# Tuning a minibinder against Tail protein

The target was Tail protein: MNARIPIGNVMGAQKISRLNEQFKVKLGTWWEFEHIRKGLSIDKWEQGNVCTAQGLNHMLDVVFHAVTAIATWYIGIFEDNVTPSDGTTYAVPVFTECSAYTEAARVAYVEAAAGSKSITNSASKATFTMNGTKTIYGAALFGGGTDPTVISNTAGGGTIFAASKFALSKSVVATDVLLVTCTITLADV

The starting minibinder was: QYSFDELYSDDYESIGFTKADVKALFDKHDKNGNGFLTEAENEAFAKDVNAEIDKHVEELEKQQ

In silico complex, binder last:
Amino acid sequence: MNARIPIGNVMGAQKISRLNEQFKVKLGTWWEFEHIRKGLSIDKWEQGNVCTAQGLNHMLDVVFHAVTAIATWYIGIFEDNVTPSDGTTYAVPVFTECSAYTEAARVAYVEAAAGSKSITNSASKATFTMNGTKTIYGAALFGGGTDPTVISNTAGGGTIFAASKFALSKSVVATDVLLVTCTITLADV
Amino acid sequence: QYSFDELYSDDYESIGFTKADVKALFDKHDKNGNGFLTEAENEAFAKDVNAEIDKHVEELEKQQ
């Protein structure tokens, strides 16, 4: 779990540097995962990450530069040991996406309306019903391009908003279920 | 680098894979004993953890 900066009472003489840190704005993603096998929850884990430069630029361009918003987003999972960075893009994600599940490619990110500076799909988690033996290393949030629902990185104009590699890779077998929640938060830090 | 606390999940207890057993696997791969795994050590550790999970789930299934 990433460290959280508590928003508490400011007491007494605080130095300018600490006050400046409190006024910084941070946008980040918090990912929650559950691995289910034969009806048993055999692992739950969560982790934070920052959004990609591509994702942050899209958000800024939509709000402040009249760019048309990407309306729908999708979650994919990847099956090779690659660590995405803030420089990761849809066109060159550097990871190999896993397609070994029964749902249509990339699973819809079904978010609720934003509240408390946060937006999440926790009420309708992305579900991956595995249909083969794989090792899964992480997940990513995809949108835009010609068709973001398919596993294809050649579709121009696509955006990876965030991507996160697990601290511990997960072996899955057919009929295992992975549940994925991605929460995006914009808050003063 | 990866610490044991970062890699351990309390959910393993639900399938009989105890914290002590996970710690033993961690220590096996922590070659210099400093409490952290390198990336390569962590990949080897992950293989062992996933194999133990498979074994424990199979054992639970037999108890039905």
């Amino acid at each position: 779990m990433n460290a959280r900066i508590p928003i508490g009472n400011v007491m007494g003489a605080q130095k300018i540097s600490r006050l400046n840190e409190q006024f910084k704005v941070k946008l980040g993603t918090w990912w929650e995962f559950e691995h289910i096998r034969k009806g048993l929850s055999i692992d739950k884990w969560e982790q934070g990450n920052v959004c990609t430069a591509q994702g942050l630029n899209h958000m800024l361009d939509v709000v402040f530069h009249a760019v048309t918003a990407i309306a729908t987003w999708y979650i994919g999972i990847f099956e090779d040991n690659v660590t995405p960075s803030d420089g990761t893009t849809y066109a060159v994600p550097v990871f190999t996406e896993c397609s070994a599940y029964t749902e249509a490619a990339r699973v819809a990110y079904v978010e609720a309306a934003a509240g408390s500076k946060s937006i999440t799909n926790s009420a309708s988690k992305a579900t991956f019903t595995m249909n083969g033996t794989k090792t899964i290393y992480g997940a990513a949030l995809f949108g835009g391009g010609t068709d973001p629902t398919v596993i294809s990185n050649t579709a121009g104009g696509g955006t990876i908003f965030a991507a996160s590699k697990f601290a511990l890779s997960k072996s899955v077998v057919a009929t295992d279920v992975l549940l994925v929640t991605c929460t995006i938060t914009l808050a003063d830090v | 680098q990866y610490s044991f606390d970062e890699l351990y999940s309390d959910d393993y207890e639900s399938i009989g894979f105890t914290k002590a057993d996970v710690k033993a696997l961690f220590d096996k791969h922590d070659k210099n004993g400093n409490g952290f795994l390198t990336e390569a050590e962590n990949e080897a550790f992950a293989k062992d953890v996933n194999a133990e999970i498979d074994k424990h789930v199979e054992e639970l299934e037999k108890q039905q």

Every structure and outcome here was computed, with no affinity actually measured.

## The binder's opening loop and polar contacts

The first mutant combined Tyr2Gln, Leu7Phe, Asp11Leu and Glu39Arg. In the binder's opening loop, Tyr2 had rested on target Ala167, and Leu7 on Ala167 and Leu168. Asp11, in helix 1, had touched target Asp43 and Lys44, while Glu39, in helix 3, had formed a salt bridge with target Lys165. Predicted affinity after these swaps was greatly reduced. No reliable bound structure emerged, and this mutant alone could not show which swap was responsible.

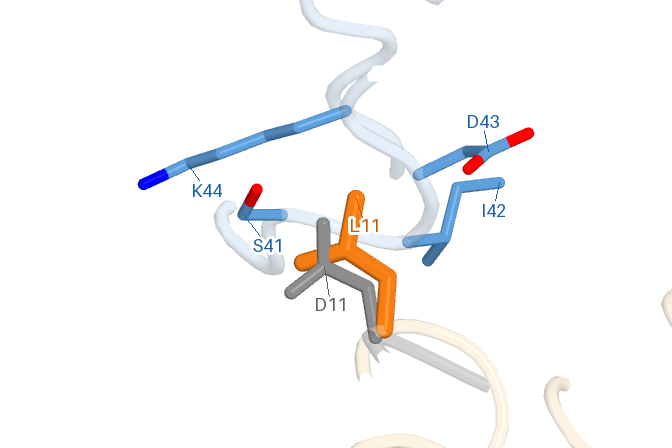
Asp11Leu is overlaid on the earlier pose beside target Ser41 to Lys44, with the old side chain gray, the new one orange and target residues blue. Throughout, dashed lines are the polar contacts of just the one model drawn; only those that persist from model to model count as bonds in the text.

The next mutant, also built on the starting sequence, carried Leu7Phe, Asp11Arg, Asn42His and Ala46Lys. In helix 3, Asn42 had hydrogen-bonded to the backbone of target Ala167, and Ala46 had sat against target Leu168. The set was predicted to make the binder far less potent at binding. Arginine might have complemented target Asp43, but there was no trustworthy pose in which to check.

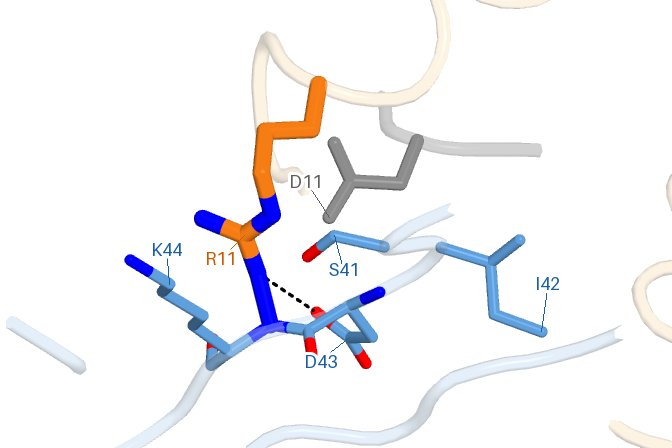
Asp11Arg is shown with target Ser41, Ile42, Asp43 and Lys44.

Asp54Leu replaced a helix 3 aspartate that had formed a salt bridge with target Arg37. Engineered into the parent sequence, it sharply loosened predicted binding, and the binder could not be placed with confidence. Leucine cannot pair with a positive charge, so the lost bridge was the likely cause.

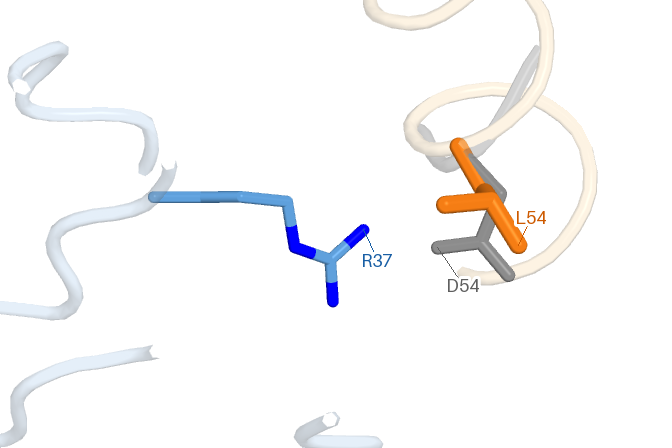
Asp54Leu is overlaid on the earlier pose beside target Arg37.

Leu7Phe was then tried alone, changing the loop residue that lay against target Ala167 and Leu168. In its presence, modelled binding appeared greatly diminished, with no dependable pose. The aromatic ring was probably too bulky or the wrong shape for this spot. This swap could have been enough to sink both earlier mutants that contained it, so their other swaps remained unjudged.

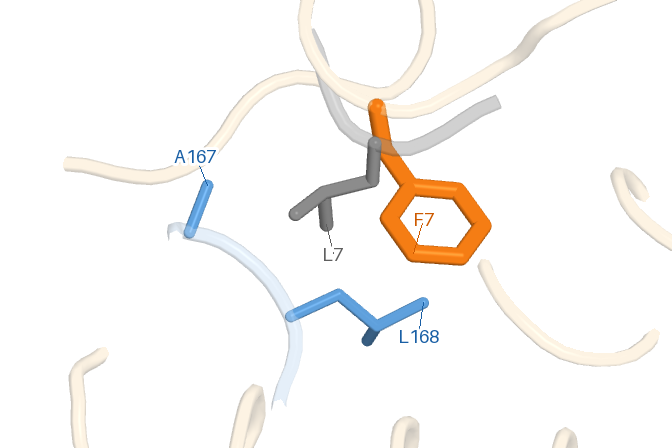
Leu7Phe is overlaid on the earlier pose beside target Ala167 and Leu168.

## Helices against the target's strands

Asp11Thr changed a binder residue that had touched target Asp43 and Lys44, hydrogen-bonding to the lysine's backbone while holding its negative charge near the target aspartate. With threonine installed, the design was predicted to be a superior binder, and it became the parent sequence.

Thr11 still touched both residues, though without the backbone bond. Elsewhere, binder Val49 met target Leu168, binder Ile53 met target Ile42, and binder Glu43 lost a hydrogen bond to target Asn81. Relief of charge repulsion probably explained the gain. Leucine and arginine had also removed the negative charge, but only alongside the damaging Leu7Phe.

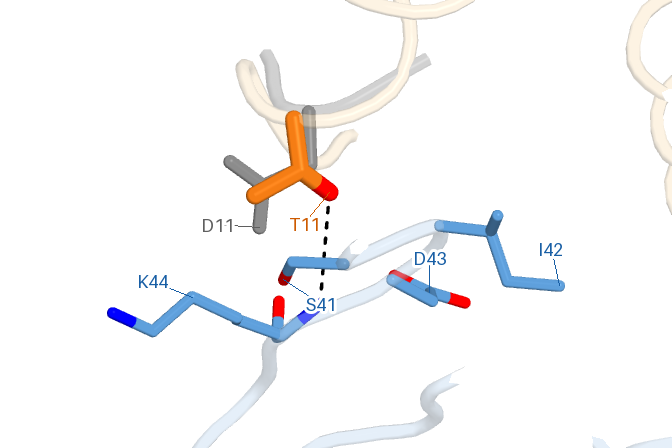
Asp11Thr is shown with target Ser41, Ile42, Asp43 and Lys44.

Tyr8Phe, Thr11Pro, Ala46Gln and Asn50Asp came together. Tyr8 had made no lasting target contact, Thr11 had touched target Asp43 and Lys44, and Ala46 had met target Leu168. Asn50 had lain against target Lys170 and Ser171, hydrogen-bonding to the backbone of Ser169 and Ser171. Computed affinity after these swaps fell steeply, and no convincing complex formed. Aspartate lacks asparagine's hydrogen-bond donor, and glutamine may have crowded Leu168, but neither effect was isolated.

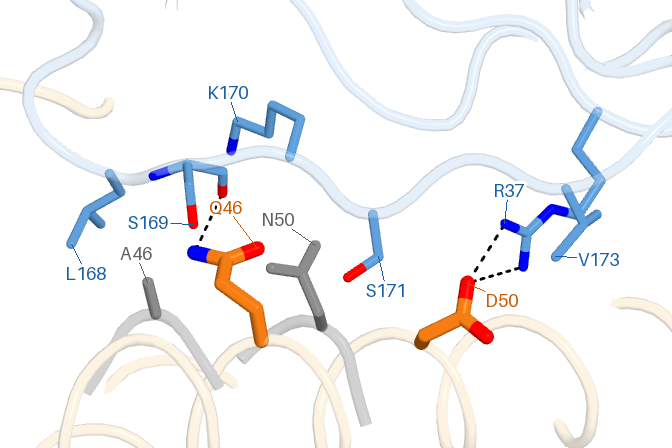
Asn50Asp and Ala46Gln are shown with target Arg37, Leu168 to Ser171, and Val173.

## The salt bridge to target Lys165

Glu39Ala removed the binder carboxylate that had paired with target Lys165. It was predicted to leave the binder about as potent at binding as the parent sequence, and was not kept. Ala39 made no persistent target contact, and binder Leu7 lost touch with target Leu168. The bridge seemed to contribute little, perhaps because water competed well for both charges.

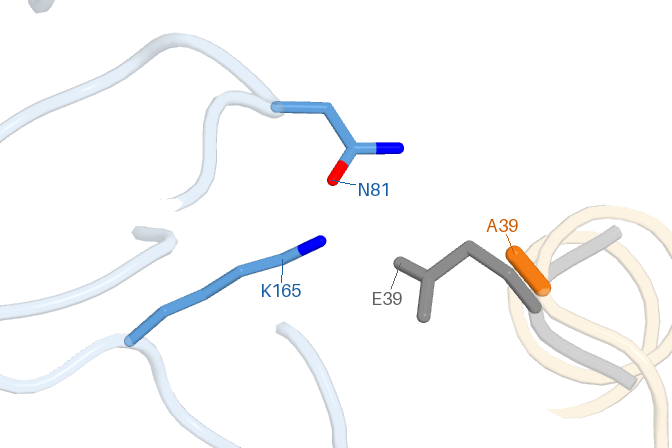
Glu39Ala is shown with target Asn81 and Lys165.

Glu39Pro replaced the same bridging glutamate with a rigid ring. Engineered into the parent sequence, it roughly preserved predicted binding. Pro39 had no stable target partner either, supporting the inference that this bridge was dispensable. The parent sequence retained Glu39.

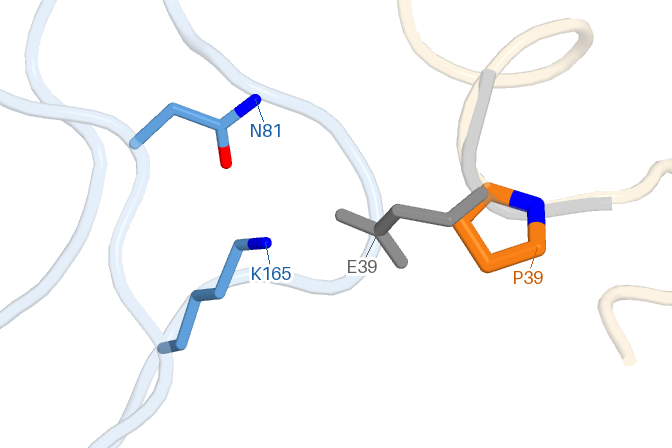
Glu39Pro is shown with target Asn81 and Lys165.

## Around target Ala167 to Ser171

Another mutant joined Thr11Pro and Asn50Asp with Tyr12Asn and Asn42Phe. Alongside the strand contacts of Thr11 and Asn50, binder Tyr12 had hydrogen-bonded to target Asp43 and Lys170 in the starting design, and Asn42 to the backbone of target Ala167. In the presence of these swaps, modelled binding appeared much diminished, with no credible pose. Lost hydrogen bonds were a plausible cause. Thr11Pro and Asn50Asp had now appeared together twice, so their effects could not be separated.

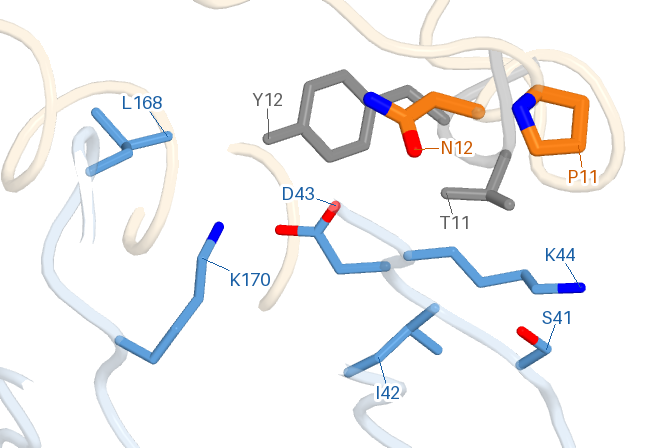
Tyr12Asn and Thr11Pro are overlaid on the earlier pose with target Ser41 to Lys44, Leu168 and Lys170.

Leu7Glu put a charge where the binder's leucine had met the nonpolar patch at target Ala167 and Leu168. With glutamate installed, the design was expected to be an inferior binder. Glu7 only grazed those residues, probably because a carboxylate favors water over a greasy surface. Together with the phenylalanine result, this suggested that both shape and hydrophobicity mattered here.

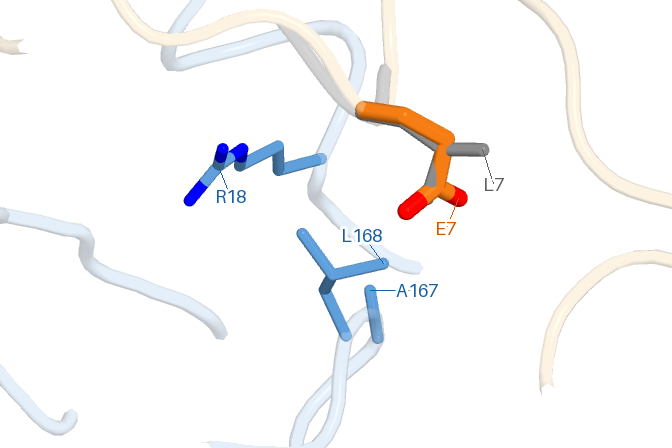
Leu7Glu is shown near target Arg18, Ala167 and Leu168, with the old binder overlaid on the new pose.

## Helix 3 beside target Lys38 and Ile42

Glu61Asp shortened a binder side chain that had leaned on target Lys38 and formed a salt bridge with it. Predicted affinity after the swap was essentially unchanged, and Glu61 stayed. Asp61 kept both interactions, presumably because the flexible lysine could reach either acid.

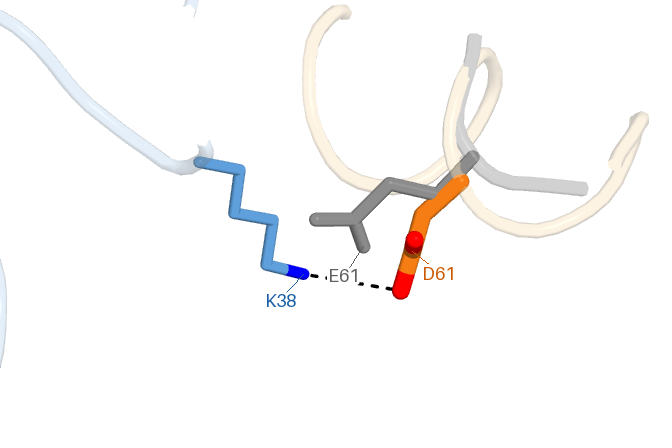
Glu61Asp is shown with target Lys38.

Ile53Asp changed the helix 3 residue that had nestled against target Ile42. It was predicted to render the binder far less potent at binding than the parent sequence, and no reliable placement was found. The swap likely traded a hydrophobic contact for the cost of partly burying a charge.

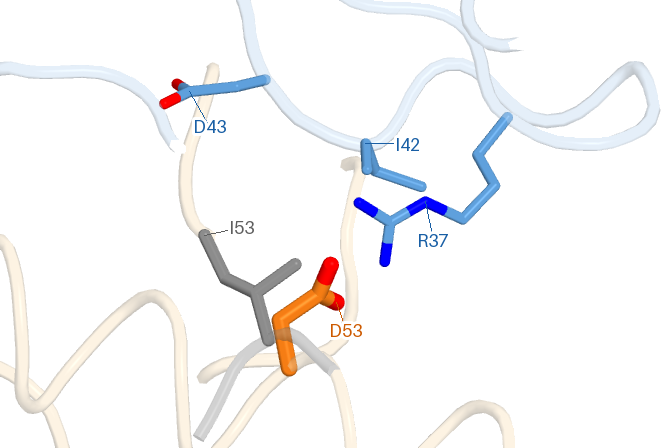
Ile53Asp is overlaid on the earlier pose with target Arg37, Ile42 and Asp43.

## The contact faces of helices 1 and 3

Asp10Pro, Ser14Asn, Ile15Val and Glu43Asp were tried as a set. In helix 1, Asp10 had lacked a regular target partner, while Ser14 and Ile15 had only brushed target Ser41 and Ile42, respectively. In helix 3 of the parent sequence, Glu43 had touched and hydrogen-bonded to target Tyr137. Engineered in together, the swaps tightened predicted binding, and all four were carried forward.

Asn14 hydrogen-bonded to the backbone of target Ser41, and Val15 settled against target Leu40 and Ile42. The binder's new Asp43 bonded to target Asn81 instead of Tyr137. Pro10 still had no lasting contact, and binder Tyr12 lost its hydrogen bond to the target's Asp43. A closer fit along the strand may have driven the gain, though no single swap could be credited.

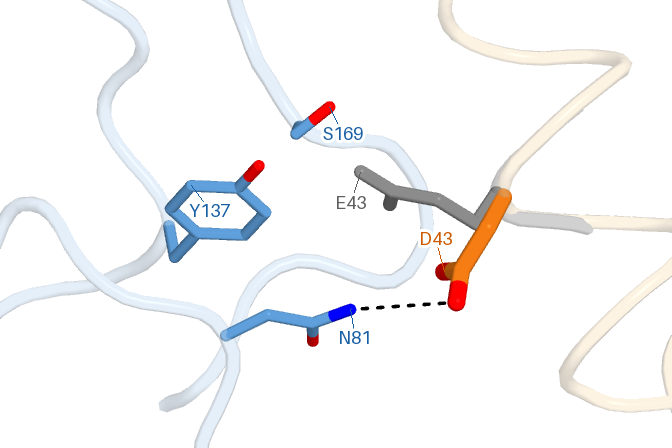
Binder Glu43Asp is shown with target Asn81, Tyr137 and Ser169.

The following mutant carried Ser9Gly, Thr11Ser, Asn14Ser and Asp54Glu. Ser9 had hydrogen-bonded to target Asp43 and the Lys44 backbone, and Thr11 had lain along target Ser41 to Lys44. Asn14 had bonded to target Ser41, and Asp54 had paired with target Arg37. In the presence of these swaps, computed binding appeared greatly diminished.

Gly9 let go of the target, and Ser11 covered less of the strand, although it hydrogen-bonded to target Asp43 and the Lys44 backbone. Ser14 and Glu54 kept their predecessors' interactions, but binder Val57 lost contact with target Arg37. A floppier loop and thinner packing may have outweighed the new bonds.

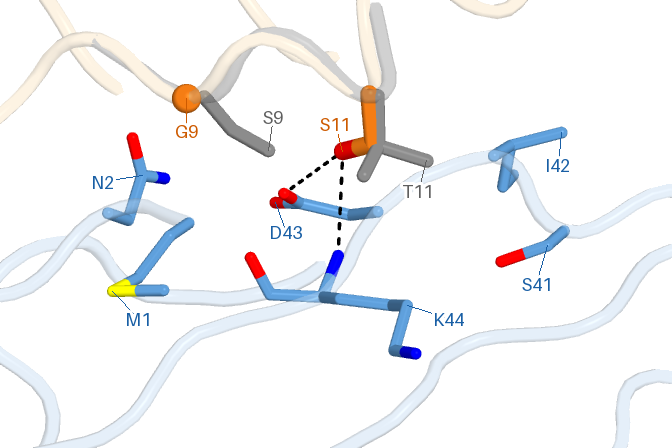
Thr11Ser and Ser9Gly are shown with target Met1, Asn2 and Ser41 to Lys44.

Val15Met, Asp43Asn, Asn50His and Asp54Gln altered both helices. Binder Val15 had touched target Leu40 and Ile42, and binder Asp43 had bonded to target Asn81. Asn50 had gripped target Ser169 to Ser171, and Asp54 had paired with target Arg37. With these swaps installed, the design was predicted to be a far inferior binder, lacking any dependable pose. Losing the charge at position 54 echoed Asp54Leu, though the larger methionine and histidine could also have interfered.

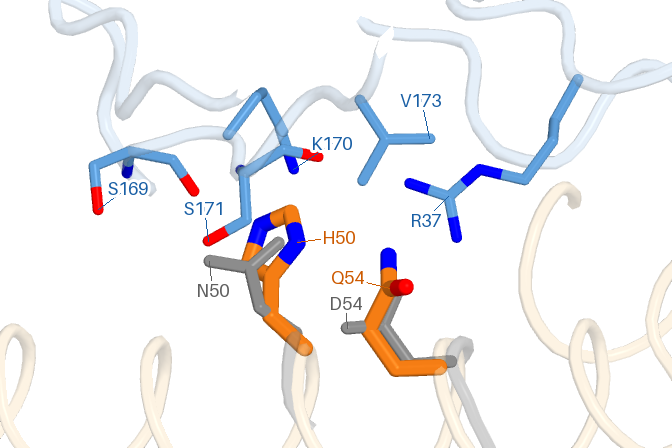
Asn50His and Asp54Gln are overlaid on the earlier pose with target Arg37, Ser169 to Ser171, and Val173.

Ala46Ser added a hydroxyl to the small binder residue that had faced target Leu168. Predicted affinity after the swap was about the same, so alanine stayed. Ser46 kept the contact, suggesting that either small side chain fitted. The larger lysine and glutamine had appeared only in combinations, which left the size limit uncertain.

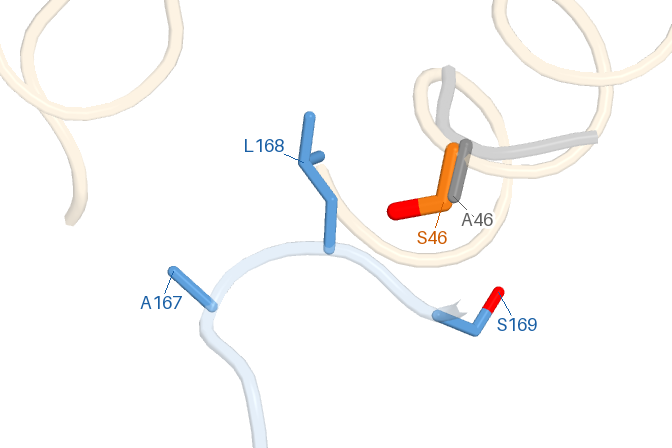
Ala46Ser is shown with target Ala167, Leu168 and Ser169.

## The whole interface

The best design carried Asp10Pro, Asp11Thr, Ser14Asn, Ile15Val and Glu43Asp. It was predicted to bind far better than the starting minibinder, with a confidently modelled interface.

Its sequence was: QYSFDELYSPTYENVGFTKADVKALFDKHDKNGNGFLTEAENDAFAKDVNAEIDKHVEELEKQQ

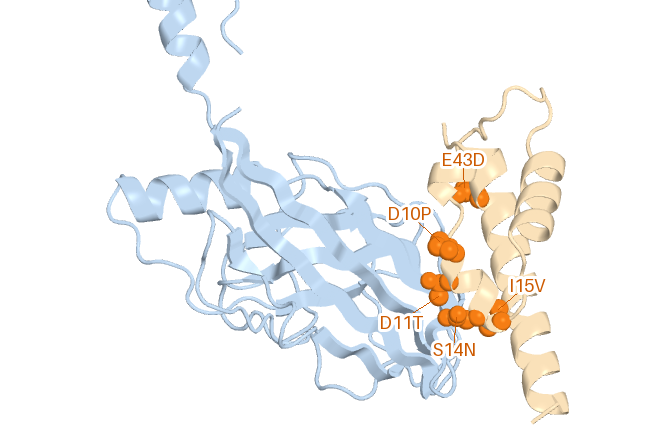
The final complex is shown with the target pale blue, the binder pale orange and side chains that differ from the start as orange spheres.

Along target Leu40 to Lys44, the predictions favored a neutral threonine over aspartate at binder position 11, next to the target's Asp43. They also favored a set containing Asn14 for a backbone hydrogen bond, Val15 for nonpolar contact and, on helix 3, binder Asp43 for reaching target Asn81.

The clearest preferences elsewhere were an aliphatic Leu7 against target Ala167 and Leu168, a hydrophobic Ile53 against target Ile42, and an acidic Asp54 opposite target Arg37. The binder's hydrogen-bonding Ser9, Asn42 and Asn50, its aromatic Tyr12 and a small residue at 46 also looked worth keeping, though that evidence came mostly from combined swaps. Position 39 tolerated losing its salt bridge, and position 61 accepted either acid.

The predictions argued against putting an acid beside target Asp43 or on either hydrophobic patch, enlarging binder Leu7 to phenylalanine, and removing the charge that paired with target Arg37.